# Tuning a minibinder against a bacterial immunity protein

The starting design is a 65-residue minibinder that lays two helices against an immunity protein from a contact-dependent growth inhibition system of Enterobacterales. Every structure and effect described here is predicted, and none rests on a binding measurement.

Target sequence: MKFENIAYLLGAYFHQDWFYDAPSPDDVIRNFIERESTARILALKQELDQLLDSDKASISDSFIIDNNGYYDPHVDGLTVYEWLKKIQMMLI

Starting binder: MSEELLREFEAKVRRAFEIFVKLLEQLKAEAGNLSPEEIEERAEQYYRYFLGMLRIIAERFRRRQ

The binder's first helix runs past target Gln16, Asp17, Phe19 and Tyr20. Its second helix sets Tyr49 against target Trp18 and Phe19 and covers parts of the target stretch from Ile65 to Asp76. Each round mutates the baseline, meaning the best binder so far.

## Around target Tyr70 and Asp17

Round 1 combines I57M and R60L. Binder Ile57 only grazes target Gln16 and Tyr70, while Arg60 rests on target Ile65 and hydrogen-bonds to Tyr70. Predicted affinity is essentially unchanged, and the baseline stays. Both new side chains lie against target Tyr70, so nonpolar contact may make up for the lost hydrogen bond.

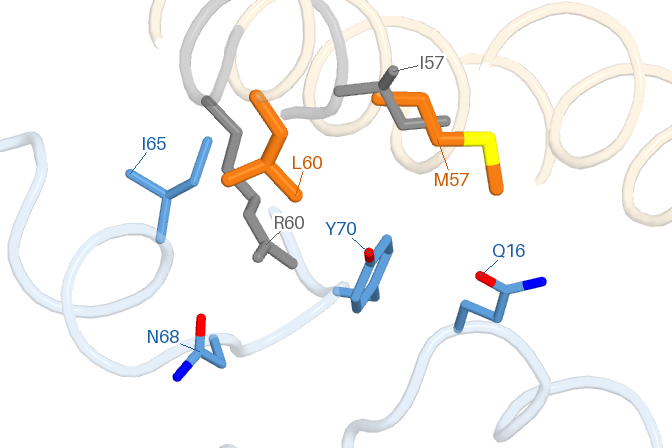
R60L and I57M near target Gln16, Ile65, Asn68 and Tyr70, with old side chains in gray, new ones in orange and target residues in blue. Throughout, dashed lines are the polar contacts of just the one model drawn; the text counts only contacts that most of the models share.

Round 2 pairs K12E with I19N. Binder Lys12 hydrogen-bonds to target Gln16 and Tyr70, and Ile19 lies against target Gln16, Asp17 and Tyr20. The pair is expected to enhance affinity and enters the baseline. Glu12 also bonds to target Tyr70, while Asn19 gains a hydrogen bond to target Asp17. An amide may suit that acidic neighbor, though neither mutation can be credited alone.

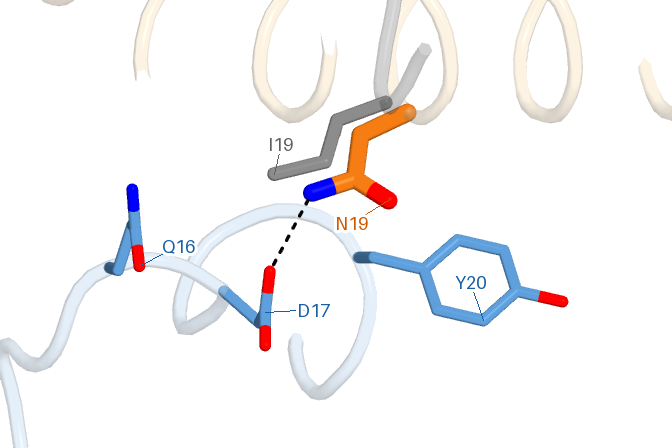
I19N beside target Gln16, Asp17 and Tyr20.

## The second helix near target Asp72

Round 3 introduces G52V and R63N. Binder Gly52 scarcely reaches target Asp72 and Val75, and Arg63 forms a salt bridge with target Asp66. These mutations are expected to reduce affinity and are dropped. Val52 now presses on both target neighbors, but Asn63 has no lasting contact. The added packing may not repay the lost salt bridge, or the valine may crowd the site.

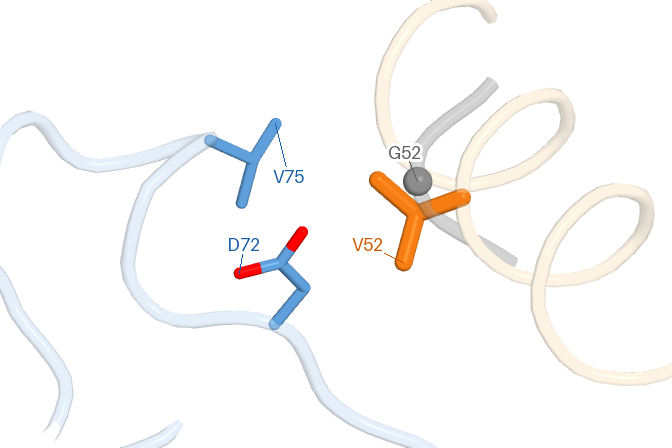
G52V facing target Asp72 and Val75.

Round 4 tests A43I and R55N. Binder Ala43 has no stable contact with the target, whereas Arg55 forms a salt bridge with target Asp72. The combination is expected to enhance affinity, so both mutations carry forward. Neither new residue steadily touches the target, although binder Arg48 gains packing against target Val75. The contacts do not readily explain the gain.

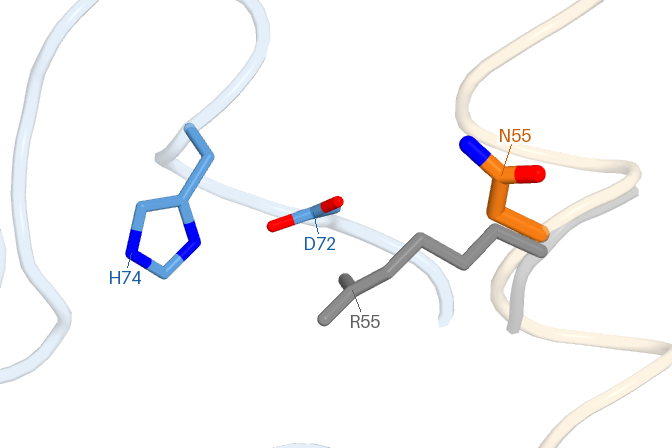
R55N near target Asp72 and His74.

## The target stretch from Gln16 to Tyr20

Round 5 makes Y49F and M53F. Binder Tyr49 nestles among target Trp18, Phe19, Pro25 and Val75 and hydrogen-bonds to Asp76; Met53 touches target Tyr70. Reduced affinity is expected, and the baseline holds. Phe49 keeps most of the packing but lacks the hydroxyl that bonded to target Asp76, while Phe53 reaches more of the target. The lost bond could be responsible, as could the extra bulk, since some first-helix contacts disappear.

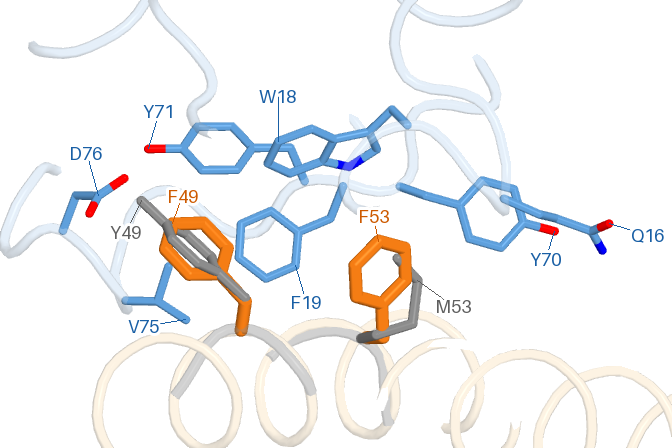
Y49F and M53F among target Gln16, Trp18, Phe19, Tyr70, Tyr71, Val75 and Asp76.

Round 6 joins N19H with Y46W. Binder Asn19 bonds to target Asp17 and touches Tyr20, and Tyr46 leans on target Phe19. The pair is expected to reduce affinity sharply and is discarded. His19 keeps the hydrogen bond but leaves target Tyr20, and Trp46 still meets target Phe19. The larger side chains may fit poorly, but these modest contact changes do not explain so large a loss.

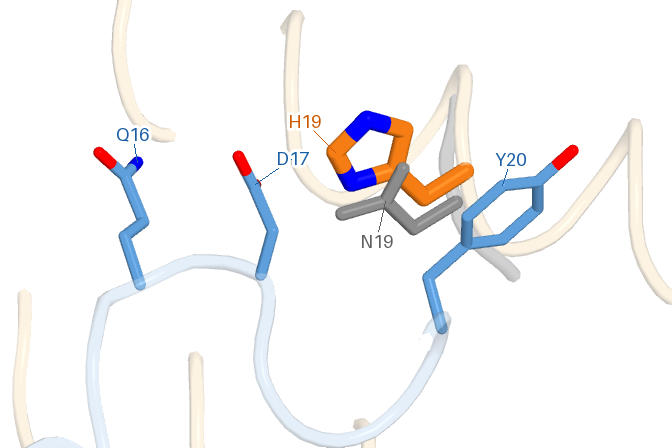
N19H beside target Gln16, Asp17 and Tyr20.

Round 7 brings E12M and R15I. Binder Glu12 hydrogen-bonds to target Gln16 and Tyr70, while Arg15 lies along target Gln16 and forms a salt bridge with Asp17. A large reduction in affinity is expected, and neither mutation is kept. Met12 retains only packing, and Ile15 hardly reaches the target. Stripping polar partners from this polar patch is the likely cost.

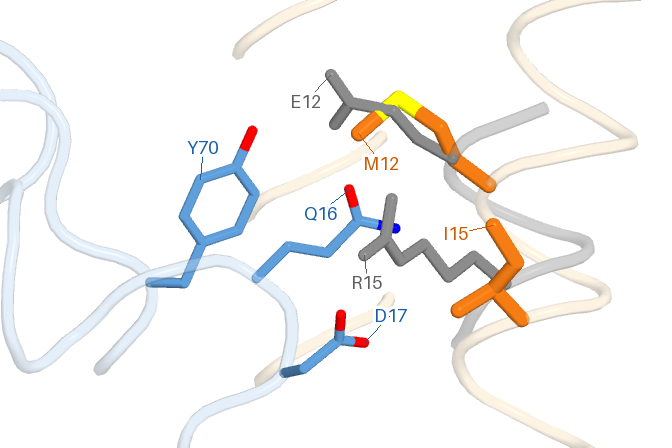
E12M and R15I with target Gln16, Asp17 and Tyr70.

Round 8 tries Y46I alone, replacing a ring that rests on target Phe19. Affinity is expected to stay about level, so Tyr46 remains. Ile46 only brushes target Phe19, which suggests that this ring contact contributes little.

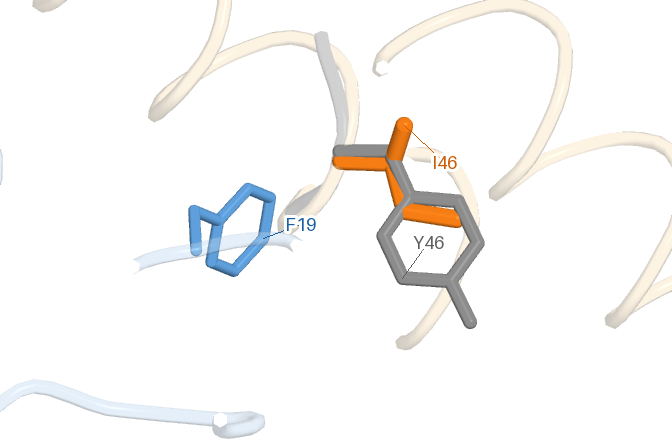
Y46I next to target Phe19.

## Along the first helix

Round 9 makes L23R, where the binder's leucine sits against target Phe19 and Tyr20. This mutation is expected to enhance affinity and joins the baseline. Arg23 hydrogen-bonds to the backbone of both residues and lies against target Phe19 and Pro23. Arginine probably suits the site because its long stem preserves nonpolar contact while its tip donates hydrogen bonds to backbone carbonyls.

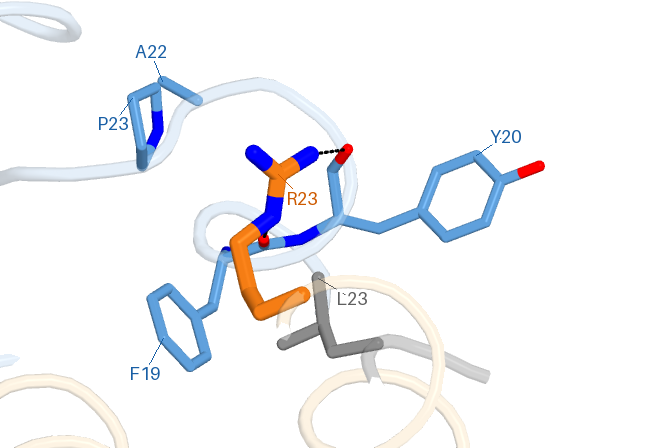
L23R with target Phe19, Tyr20, Ala22 and Pro23.

Round 10 reverses a charge with R7E, at a position with no persistent target contact. No appreciable change in affinity is predicted, and Arg7 stays. Glu7 finds no partner either, which probably explains the indifference.

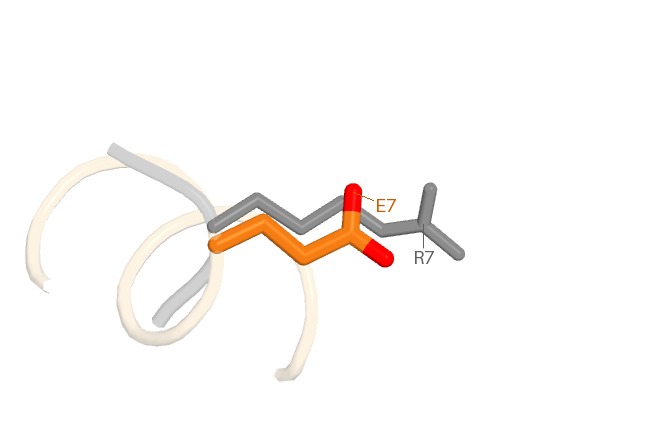
R7E, with no target residue near enough to draw.

## Around target Phe19 and Asp76

Round 11 combines N19I and Y49R. Binder Asn19 bonds to target Asp17, and Tyr49 covers the patch around target Trp18 and Phe19 while bonding to Asp76. Predicted affinity holds roughly steady, leaving the baseline unchanged. Ile19 trades its hydrogen bond for packing. Arg49 gives up much of the ring's contact but forms a salt bridge with target Asp76 and bonds to the backbone of target Pro23, which may compensate.

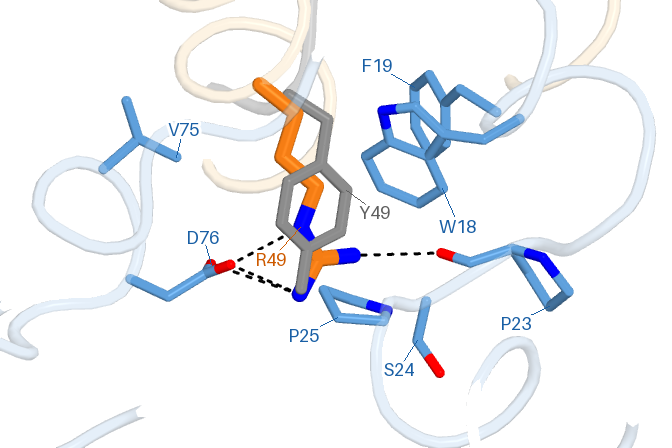
Y49R among target Trp18, Phe19, Pro23, Ser24, Pro25, Val75 and Asp76.

Round 12 tests R15H and Y49S. Binder Arg15 has a hydrogen bond to target Gln16 and a salt bridge with Asp17, and Tyr49 spans target Trp18, Phe19 and Asp76. Together the mutations are expected to reduce affinity greatly, and both are dropped. His15 makes only glancing contact, and Ser49 touches just target Phe19. Both seem too short to reach their former polar partners, though their shares of the loss cannot be separated.

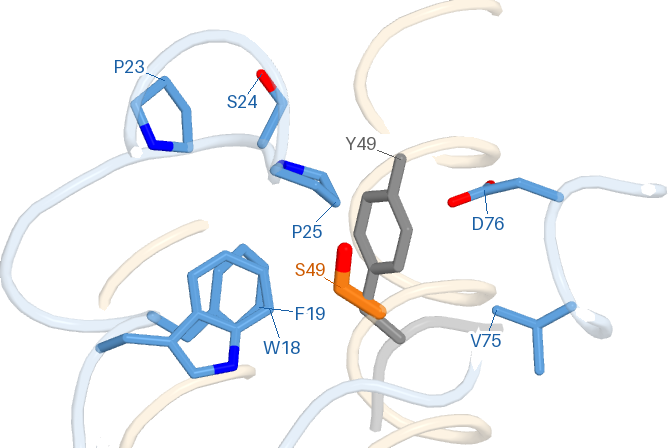
Y49S among target Trp18, Phe19, Pro23, Ser24, Pro25, Val75 and Asp76.

## Charged side chains on both helices

Round 13 introduces E12F and K22L. Binder Glu12 touches target Gln16 and bonds to Tyr70, and Lys22 lies on target Tyr20. The pair is expected to leave affinity much as it is and is not adopted. Phe12 and Leu22 pack against the same target residues, suggesting that nonpolar contact can stand in for the hydrogen bond to Tyr70.

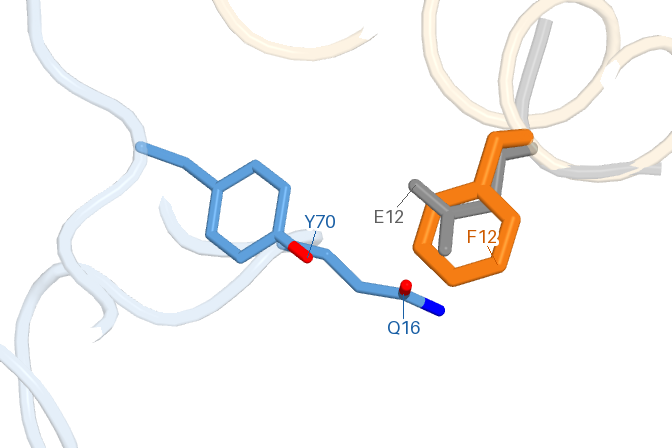
E12F beside target Gln16 and Tyr70.

Round 14 makes E12K and R23K. Binder Glu12 contacts target Gln16 and Tyr70, while Arg23 bonds to the target backbone at Phe19 and Tyr20. The change is expected to reduce affinity, so the baseline stands. Lys12 bonds to target Gln16 but leaves Tyr70, and Lys23 holds only target Phe19. Lysine may bridge backbone groups less well than arginine's broad tip, although either mutation could contribute.

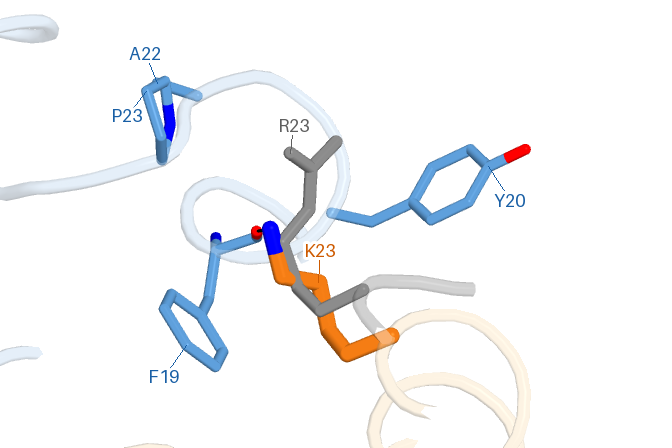
R23K with target Phe19, Tyr20, Ala22 and Pro23.

Round 15 applies N55R, returning arginine to a position where asparagine has no steady partner. Expected affinity is about the same, and Asn55 stays. The salt bridge with target Asp72 returns, so it appears to add little. This hints that A43I drove the gain in round 4, perhaps through the binder's own packing.

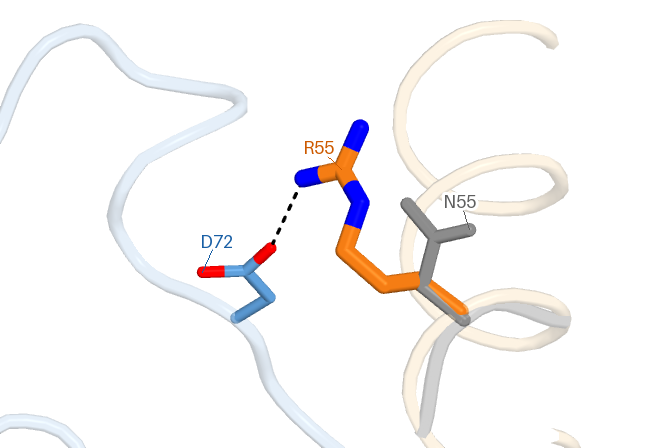
N55R opposite target Asp72.

Round 16 pairs R15K with N19L. Binder Arg15 engages target Gln16 and Asp17, and Asn19 bonds to target Asp17 while touching Tyr20. The mutations are expected to reduce affinity steeply and are set aside. Lys15 keeps the salt bridge but loses target Gln16, and Leu19 keeps only target Tyr20. A positive charge alone seems unable to replace the wider polar network.

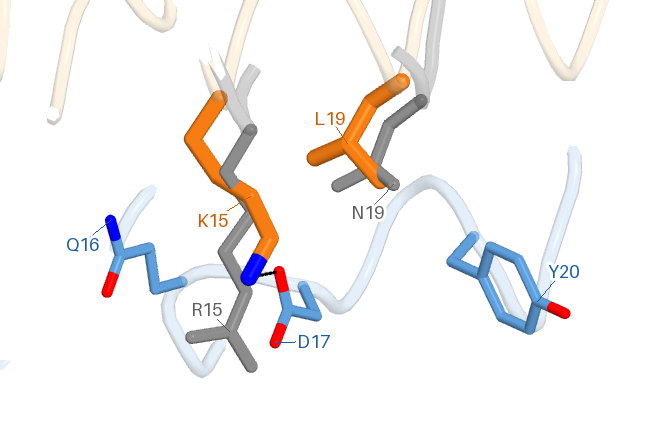
N19L and R15K beside target Gln16, Asp17 and Tyr20.

## The whole interface

The best design overall emerges from round 9 and carries K12E, I19N, L23R, A43I and R55N. Together these are expected to enhance affinity greatly over the start, and the interface is modelled with confidence.

Final binder: MSEELLREFEAEVRRAFENFVKRLEQLKAEAGNLSPEEIEERIEQYYRYFLGMLNIIAERFRRRQ

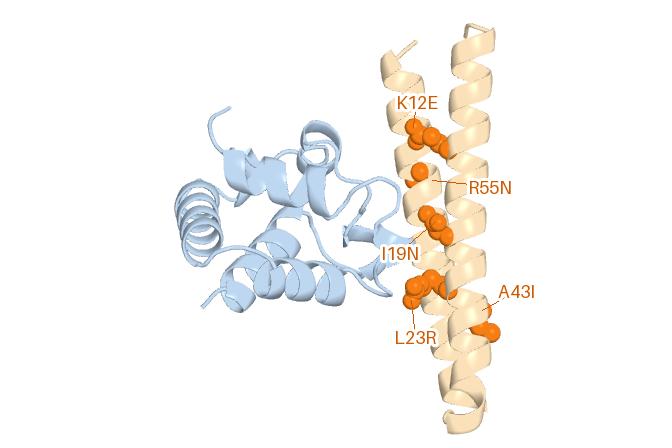
The final complex, with the target in pale blue, the binder in pale orange and side chains that differ from the start as orange spheres.

On the binder's first helix, the predictions favor arginine at position 23, reaching the target backbone at Phe19 and Tyr20; this is the only gain traced directly to a single mutation. They also favor Arg15 against target Gln16 and Asp17, since every replacement fares far worse, though always alongside another mutation. Binder Glu12 and Asn19 help as a pair, yet each can be replaced in some combinations.

On the second helix, they favor a side chain at position 49 that both packs against target Phe19 and offers a polar group to Asp76, as tyrosine does and arginine may. Binder Ile43 and Arg63 are worth keeping on less direct evidence, while positions 7 and 55 tolerate the alternatives tried, and position 46 accepts isoleucine. The predictions argue against thinning the polar network at target Gln16 and Asp17, enlarging binder positions 19 and 46 together, or assuming that extra nonpolar contact will improve a design.